Designing a minibinder along an arginine-rich strand of a sea star lectin-domain protein

How do you bind a strand that alternates between grease and positive charge? The target is a C-type lectin domain-containing protein from the sea star Patiria miniata. The site centres on its strand Arg26-Arg27-Ile28-Ala29-Arg30-Tyr31-Thr32-Val33. A binder strand can pair with that backbone, but its side chains must then suit arginines, small hydrophobic residues and a tyrosine. Nearby, the target turns acidic at Asp35, Glu37 and Asp45, with Lys69 among them. A charge that helps in one spot may therefore hurt a few residues away.

Target sequence: MRNVWQVLLVLFAILNQKSLADGPCRRIARYTVYDCEPAWQAFKDNCYLRVAEGKNYSDAKQHCQSYSKQWRPTHLASILSDDENQFIATLIDSSDTWIGYNDLAVEGVYTWLDGSPAGYTNWKPGFPVGDAYGNQDCIHMFEGPQWKEFYCDGKMNFVCKMPRHVPLSKRTDSR

The starting design is a 63-residue minibinder whose first strand, roughly residues 10 to 19, lies along the target strand. A loop before it and a helix near its end also reach the target.

Starting binder sequence: RKLDFSEKPLIIDVYLMKDENGEEIYHVVGYEPDGNSASFDLALEQFDIKYINSKIVKKLEAQ

Co-folded model of the target and the binder:
Amino acid sequence: MRNVWQVLLVLFAILNQKSLADGPCRRIARYTVYDCEPAWQAFKDNCYLRVAEGKNYSDAKQHCQSYSKQWRPTHLASILSDDENQFIATLIDSSDTWIGYNDLAVEGVYTWLDGSPAGYTNWKPGFPVGDAYGNQDCIHMFEGPQWKEFYCDGKMNFVCKMPRHVPLSKRTDSR
Amino acid sequence: RKLDFSEKPLIIDVYLMKDENGEEIYHVVGYEPDGNSASFDLALEQFDIKYINSKIVKKLEAQ
């Protein structure tokens, strides 16, 4: 059975028939491929970098964003599935580590810095505790794969995430 | 040589076509940013994006 990505590529090609080549051949897919730079680790559609340099949340955010390239914005890592969470937990080797989850914009409403949809979580039992301690709007991994709130001015290691596959039909050209 | 496509990507095209025996196959073409290209054919049941990407890189590097 073909995976969902392969099915979507075939369906996309069928639905976007512009001008098929005459004769026996049709283009059914077109995509770009990037390699991960040295020191970055590949997992599925993304490249990840563990930065073992203690920074507060704002500085860690800016550090990840400094790696951004055209069409490949880079942020503190979002975590959208359990297998991604386990990959990142292995990458950080149980160190305390900032991730891109936070409720900085609206207290109690958690979002990913890269704009990924919220849904998957792996809170340490009893977390989030909410407003009880104030100013704990930033989320980190600790003691393996589990997440908790912490003060955003705390310094710790962090993980950056950058996409490596960009379908050409999804690239935005506003210029 | 060793390709560097971390900054400028490869482009992969996949075509559906028929071989000399009339069997449906995928024809895959990979392009470097400067226009160099390589290609290969792939049976429908062997479609795998990771395999395709790896084989294109190897073919381009052998040129």

Every structure and every binding outcome here was computed by a structure prediction model, not measured in a laboratory. Each variant is compared with the reference, the best design so far.

What happens when Leu10, at the start of the binder's first strand, becomes isoleucine (L10I)? Predicted affinity is about the same, and the reference stays. Leu10 pairs with target Val33 through its backbone, and Ile10 keeps that pairing. The two side chains are equally greasy and equal in size, which probably explains the small effect.

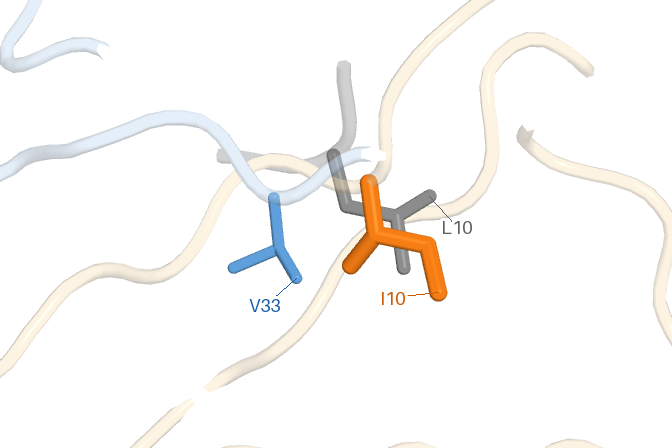
Close-up of L10I with target Val33; the old side chain is gray, the new one orange and the target's residues blue. Only one of the repeated predictions is pictured each time, with dashes for its possible hydrogen bonds; the text follows the consensus of the predictions, so the two can differ.

Can the same strand take a proline at position 16 (L16P)? The variant comes out level with the reference, which is kept. Leu16 has a backbone pairing with target Arg26. Pro16 loses it and rests on target Ile28 instead, while the binder shifts. Glu7 gives up its salt bridge with target Lys69, and Ile11 gains contact with target Thr32. Proline lacks the backbone N-H of other residues, so the lost pairing is no surprise; the new contacts may offset it.

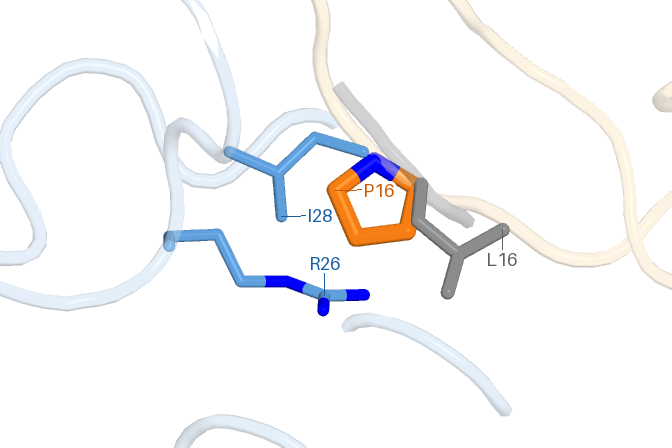
Close-up of L16P with target Arg26 and Ile28, the old binder laid onto the new pose.

What if Glu7 in the loop becomes asparagine while Ile52 on the helix becomes methionine (E7N/I52M)? The modelled interaction is neither clearly stronger nor weaker, so the reference stands. Glu7 forms a salt bridge with target Lys69 but also sits near the like charge of target Glu37. Asn7 has no lasting contact with either. Ile52 only grazes target Tyr31, and Met52 does not reach it. The pose moves and binder Asn53 loses its hydrogen bond to Tyr31. Removing an attraction and a repulsion together may leave little net change.

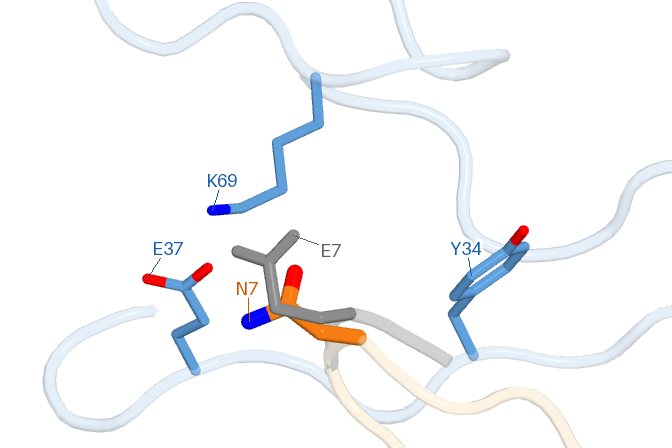
Close-up of E7N with target Tyr34, Glu37 and Lys69.

How does the design respond to F47L/D48Y, two mutations in the loop leading into the helix? This variant is expected to be a weaker binder, and the reference is unchanged. Neither Phe47 nor Asp48 touches the target in the reference, and the model finds no placement for the variant that can be trusted. The contacts therefore do not explain the drop, nor do they say which mutation matters.

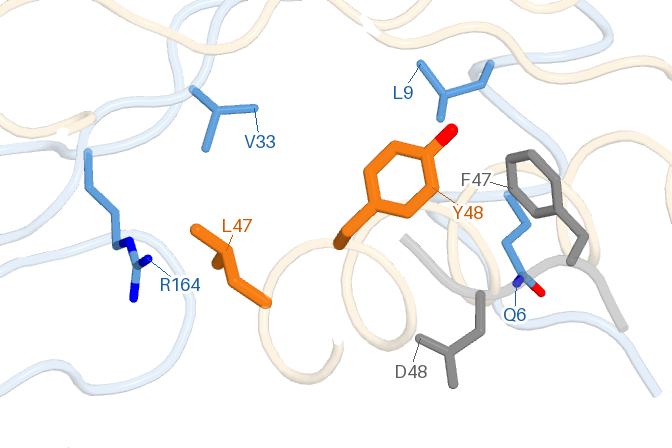
Close-up of F47L/D48Y with target Gln6, Leu9, Val33 and Arg164, the variant laid onto the earlier design's pose.

What do F5L/M17V/D48L do together, with one mutation in the first loop, one on the first strand and one before the helix? Predicted affinity is lower, and the reference remains. Phe5 lies against target Val33, Tyr34 and Asp35 and pairs with Asp35 through its backbone. Met17 covers target Cys25, while Asp48 touches nothing. The variant's pose is too uncertain to read new contacts from. Leu5 and Val17 are both smaller than what they replace, so lost surface is a plausible cause, though the three mutations cannot be separated.

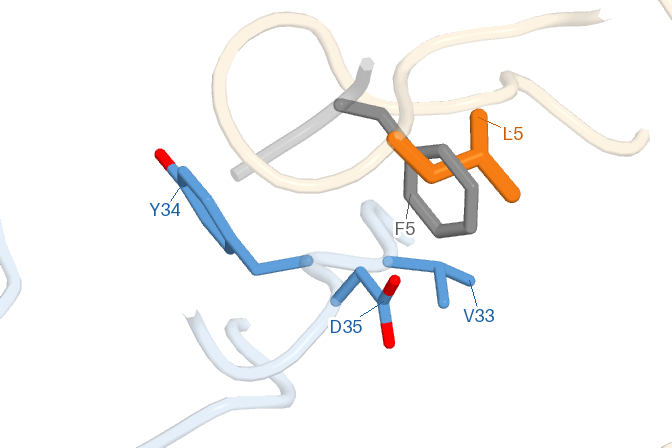
Close-up of F5L with target Val33, Tyr34 and Asp35, the variant laid onto the earlier design's pose.

What about E7D/V14I/I49R, which shortens an acid in the loop, enlarges a strand residue and puts a positive charge on the helix? The variant is predicted to bind far more tightly and becomes the new reference. Asp7 only skims target Tyr34 and Lys69, without Glu7's salt bridge. Ile14 keeps Val14's backbone pairing and packing with target Ile28 and Ala29. Ile49 rested on target Tyr31; Arg49 still does, and adds contact with target His165 and a salt bridge with target Asp45. That opposite-charge pair is the most obvious gain, but the mutations came together and the credit stays shared.

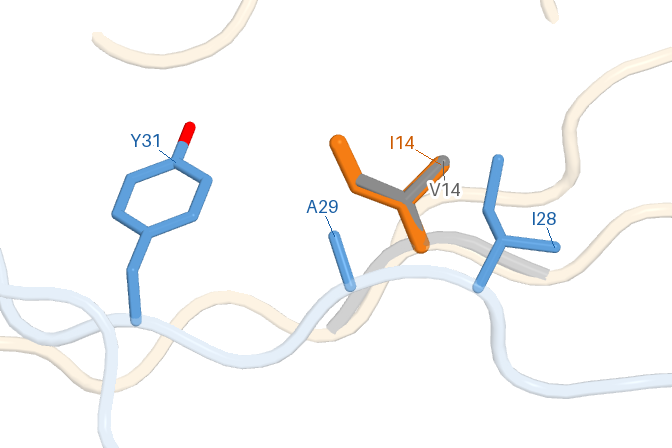
Close-up of V14I with target Ile28, Ala29 and Tyr31, the old binder laid onto the new pose.

Would a large aromatic help at position 41, on the third strand (D41W)? No: the modelled interaction gets much weaker, and the reference is kept. Neither Asp41 nor Trp41 has a steady contact with the target. Elsewhere, Asp7 gains a salt bridge with target Lys69, while Leu10 loses its packing on target Val33 and Arg49 its packing on target His165. These mixed changes do not account for so large a drop.

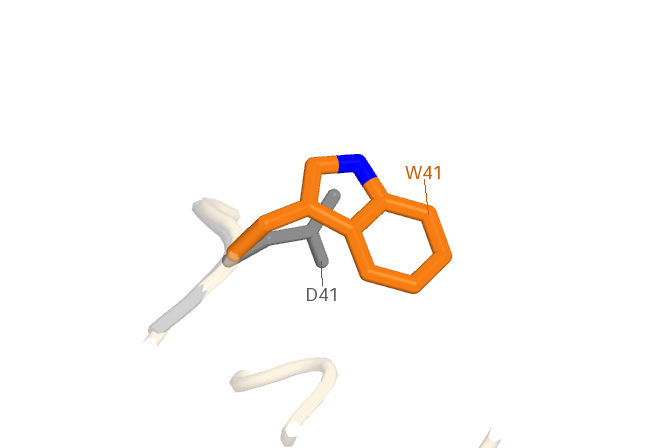
Close-up of D41W, the old binder laid onto the new pose, with no target residue close enough to be drawn.

What follows from P9E/I14L, one mutation just before the first strand and one in its middle? The variant falls far behind in the prediction, so the reference does not move. Pro9 sits against target Thr32 and Tyr34, and Ile14 pairs and packs with target Ile28 and Ala29. With both changed, the model offers no reliable pose. Glutamate is bulkier than proline and may not fit at position 9, but Leu14 could share the blame.

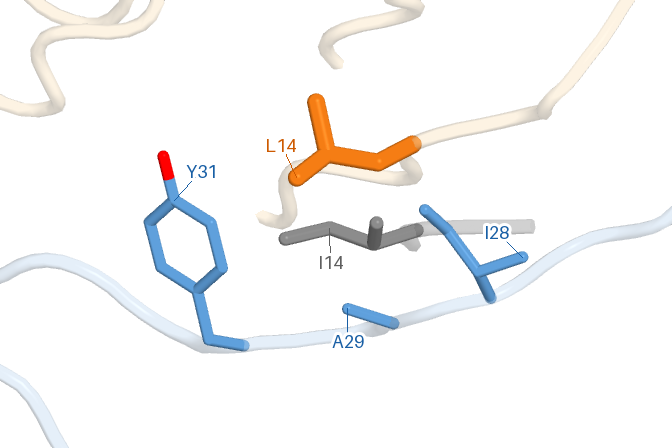
Close-up of I14L with target Ile28, Ala29 and Tyr31.

Can the greasy residues at positions 5 and 12 trade types, as in F5I/I12F? This variant is expected to be a much weaker binder, and the reference stays. On paper the interface survives. Ile5 still meets target Tyr34 and Asp35 and adds Val33, Phe12 still covers target Tyr31 and Val33, and both backbone pairings persist. Asp13 even gains a salt bridge with target Arg27, though Leu10 loses its packing on Val33. The contacts do not explain the size of the loss.

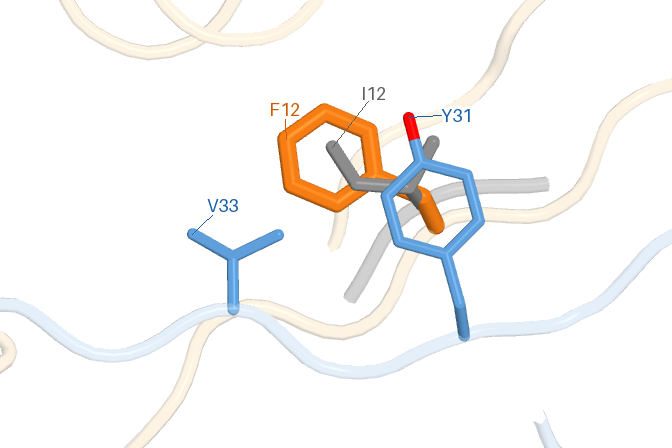
Close-up of I12F with target Tyr31 and Val33.

What does E45Q change, in a loop that faces away from the target? Predicted affinity is higher, and this variant is the new reference. Neither Glu45 nor Gln45 touches the target, so any benefit must be indirect. The one new contact is a hydrogen bond between binder Arg49 and target His165. Taking a negative charge off the binder may play a part, but the contacts do not show how.

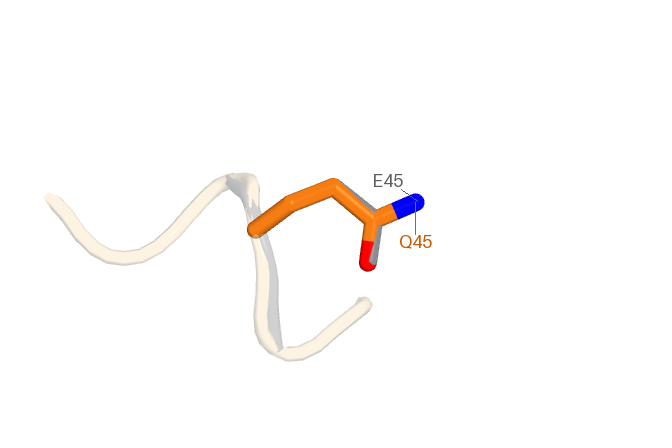
Close-up of E45Q, the old binder laid onto the new pose, with no target residue close enough to be drawn.

How does D19R/R49H fare, with a charge reversed at the end of the first strand and the helix arginine replaced? It comes out behind in the prediction and is not carried forward. Asp19 makes no contact, and Arg19 only skims target Leu20 and Asp22. His49 still packs on target Tyr31 and His165, but Arg49's salt bridge with target Asp45 and hydrogen bond to His165 are gone. Histidine is shorter and often uncharged, so it is probably a poor stand-in, though Arg19 may contribute.

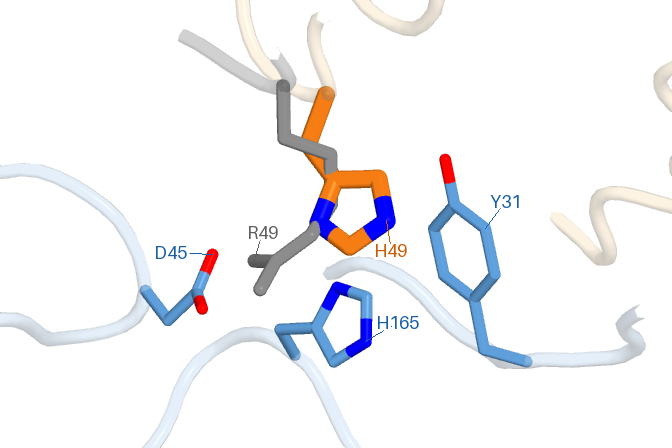
Close-up of R49H with target Tyr31, Asp45 and His165.

Does position 9 accept isoleucine in place of proline (P9I)? The variant is predicted to bind far more weakly, and the reference holds. Pro9 lies against target Thr32 and Tyr34; for Ile9 the model gives no dependable pose. This mutation stands alone, so the loss belongs to it. Isoleucine is just as greasy but bulkier, which suggests that room is limited here.

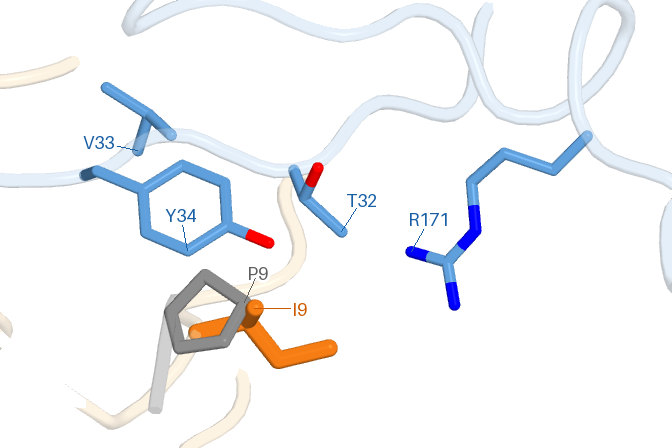
Close-up of P9I with target Thr32, Val33, Tyr34 and Arg171, the variant laid onto the earlier design's pose.

What if the loop, strand and helix change at once, as in F5L/K18R/N53R? The modelled interaction becomes much weaker, and the reference is retained. Leu5 keeps Phe5's contacts with target Tyr34 and Asp35, and Arg18 finds target Asp22. Asn53 had a hydrogen bond to target Tyr31 and packed on it and on Val33. Arg53 keeps only the Val33 packing, gains a salt bridge with Asp35 and sits close to target Arg164. That like charge may be costly, but no single mutation can be blamed.

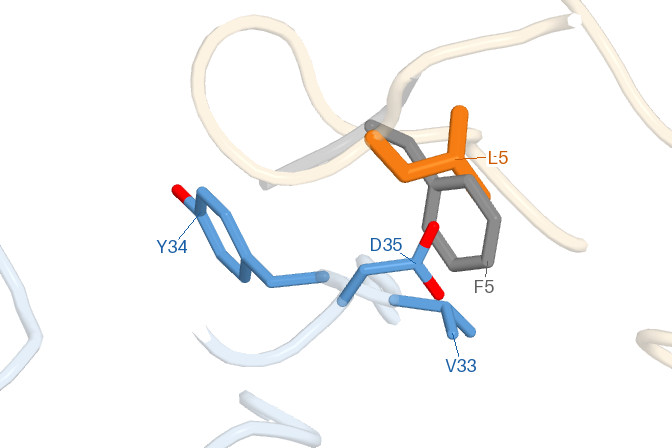
Close-up of F5L with target Val33, Tyr34 and Asp35.

Is methionine's flexible chain useful at the start of the strand, with alanine further along (P9M/L10M/M17A)? Predicted affinity falls sharply, leaving the reference in place. Pro9 touches target Thr32 and Tyr34, Leu10 pairs and packs with target Val33, and Met17 covers target Cys25. None of the new contacts can be read, because the predicted pose is unreliable. Met9 is bulkier than proline and Ala17 much smaller than methionine; either could hurt, and the variant does not separate them.

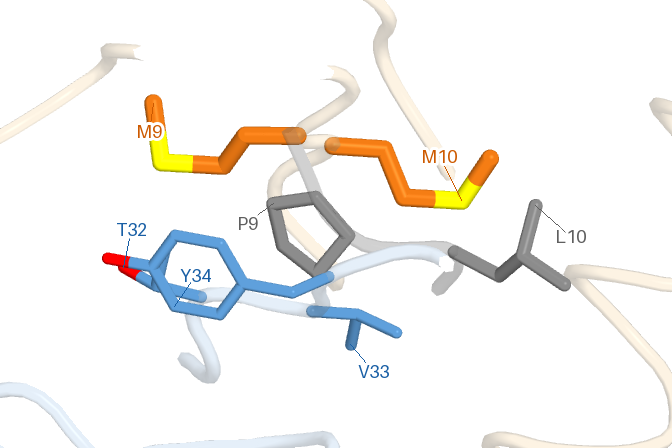
Close-up of P9M/L10M with target Thr32, Val33 and Tyr34.

What do I11M/Y26V do on two neighbouring binder strands? The variant is expected to bind much more weakly, and the reference is unchanged. Met11 keeps Ile11's packing on target Arg30 and adds target Leu168. Tyr26 packs on target Ile28, which Val26 no longer reaches. The pose shifts, and Arg49 loses its hydrogen bond to target His165. Losing the broad tyrosine side chain is a likely contributor, although Met11 changed at the same time.

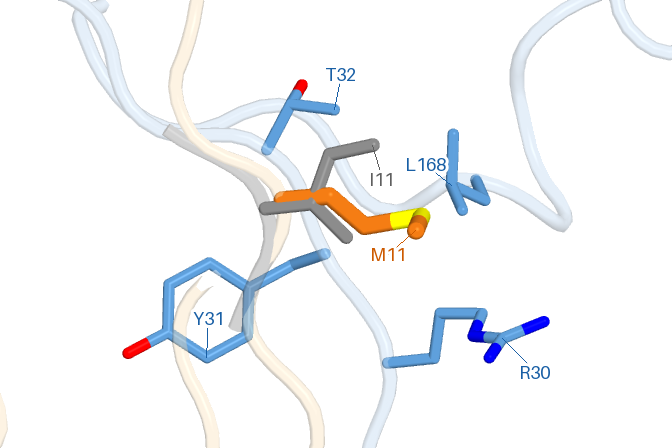
Close-up of I11M with target Arg30, Tyr31, Thr32 and Leu168.

Can the strand do with less side chain, as in P9G/D13S? Yes: this variant comes out ahead in the prediction and becomes the reference. Gly9 merely brushes target Thr32, Val33 and Tyr34, where Pro9 had packed. Ser13 lies lightly by target Arg27, Ala29 and Arg30, giving up Asp13's salt bridge with Arg30. Asp41 gains a salt bridge with target Lys18. Since direct contacts at both mutated positions shrink, they do not explain the gain; less crowding at position 9 is one possibility.

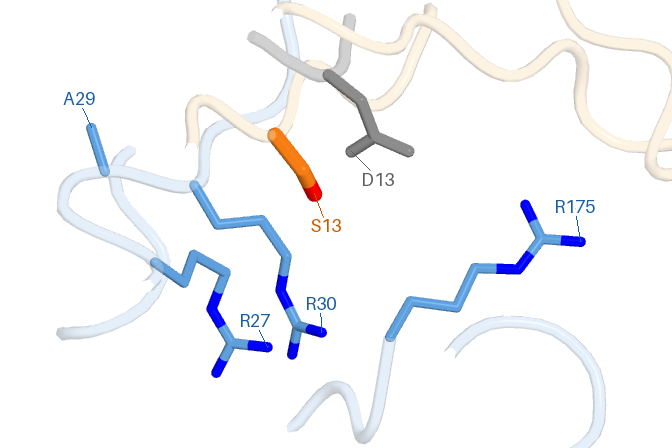
Close-up of D13S with target Arg27, Ala29, Arg30 and Arg175.

Does it matter whether position 14 holds isoleucine or valine (I14V)? Hardly: the two are predicted to bind about equally well, and the reference stays. Val14 keeps the backbone pairing and the packing on target Ile28 and Ala29, while Asp41's salt bridge with target Lys18 disappears. Valine is only slightly smaller and just as greasy, which fits the small effect.

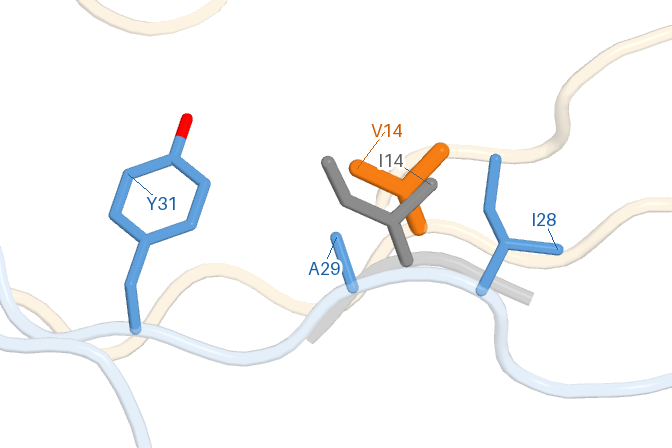
Close-up of I14V with target Ile28, Ala29 and Tyr31.

What happens with I12M/I14T/R49L, two strand mutations and one on the helix? The modelled interaction gets weaker, and the reference is kept. Met12 preserves Ile12's pairing with target Tyr31 and its packing on Tyr31 and Val33. Thr14 keeps its pairing but packs only on target Ile28, no longer on Ala29. Leu49 still touches Tyr31 but loses target His165 and the salt bridge with Asp45. An uncharged side chain cannot replace that bridge, a probable part of the loss, with the other two mutations still in play.

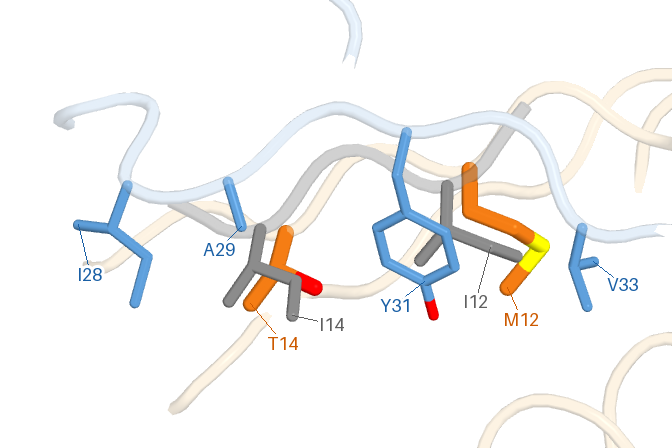
Close-up of I14T/I12M with target Ile28, Ala29, Tyr31 and Val33.

Does the hydroxyl of binder Tyr31, on the second strand, matter (Y31F)? Predicted affinity is about the same, so the reference stands. Tyr31 packs on target Trp5, and Phe31 has no steady contact. The model seems to give this outlying contact little weight.

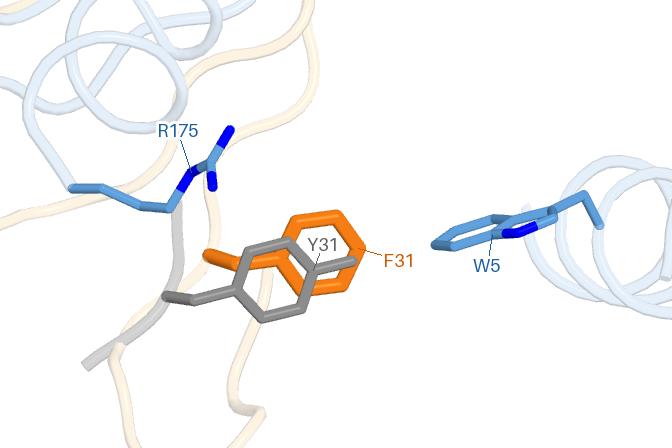
Close-up of Y31F with target Trp5 and Arg175.

The best design overall is therefore the P9G/D13S variant, which also carries E7D, V14I, E45Q and I49R. It is predicted to bind far more tightly than the starting design.

Final binder sequence: RKLDFSDKGLIISIYLMKDENGEEIYHVVGYEPDGNSASFDLALQQFDRKYINSKIVKKLEAQ

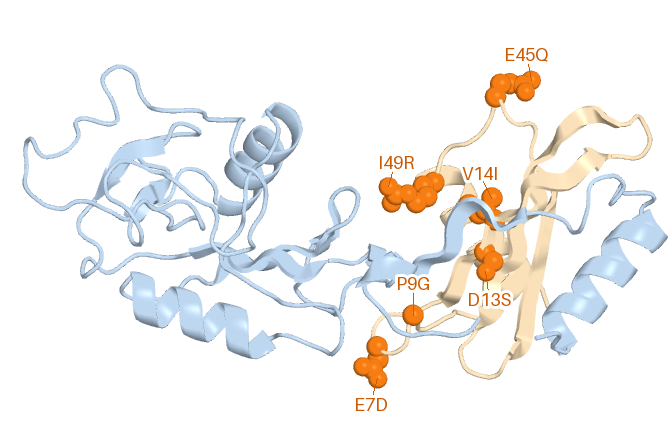
The whole final complex, with the target pale blue, the binder pale orange and the side chains that differ from the start shown as orange spheres.

What does this target want from a binder? The predictions favor a strand that pairs with target residues 26 to 33 and carries modest, greasy side chains. Position 14 suits isoleucine or valine against Ile28 and Ala29, and position 10 took leucine or isoleucine equally well in the starting design. Position 12 is best left as isoleucine, since both variants that changed it were weaker, though never on its own.

Position 9 calls for something small. Isoleucine alone was strongly unfavorable, glutamate and methionine failed in combinations, and glycine appeared in the best design alongside Ser13. Next to it, Phe5 looks worth keeping: every variant that replaced it was weaker, always with other mutations present.

On the helix, position 49 favors a long, positively charged side chain that can reach Asp45 and His165. Histidine and leucine both came with weaker predictions, again in company. Asn53 and Tyr26 also look worth keeping, on the thinner evidence of one combined variant each.

Charge needs care. An acid at position 7 can reach Lys69 but also sits near Glu37, and asparagine did about as well there in the starting design. A second arginine near Arg164 is a risk. Finally, residues that barely meet the target still count: glutamine is preferred to glutamate at position 45, and tryptophan at position 41 is best avoided, even though the contacts do not say why.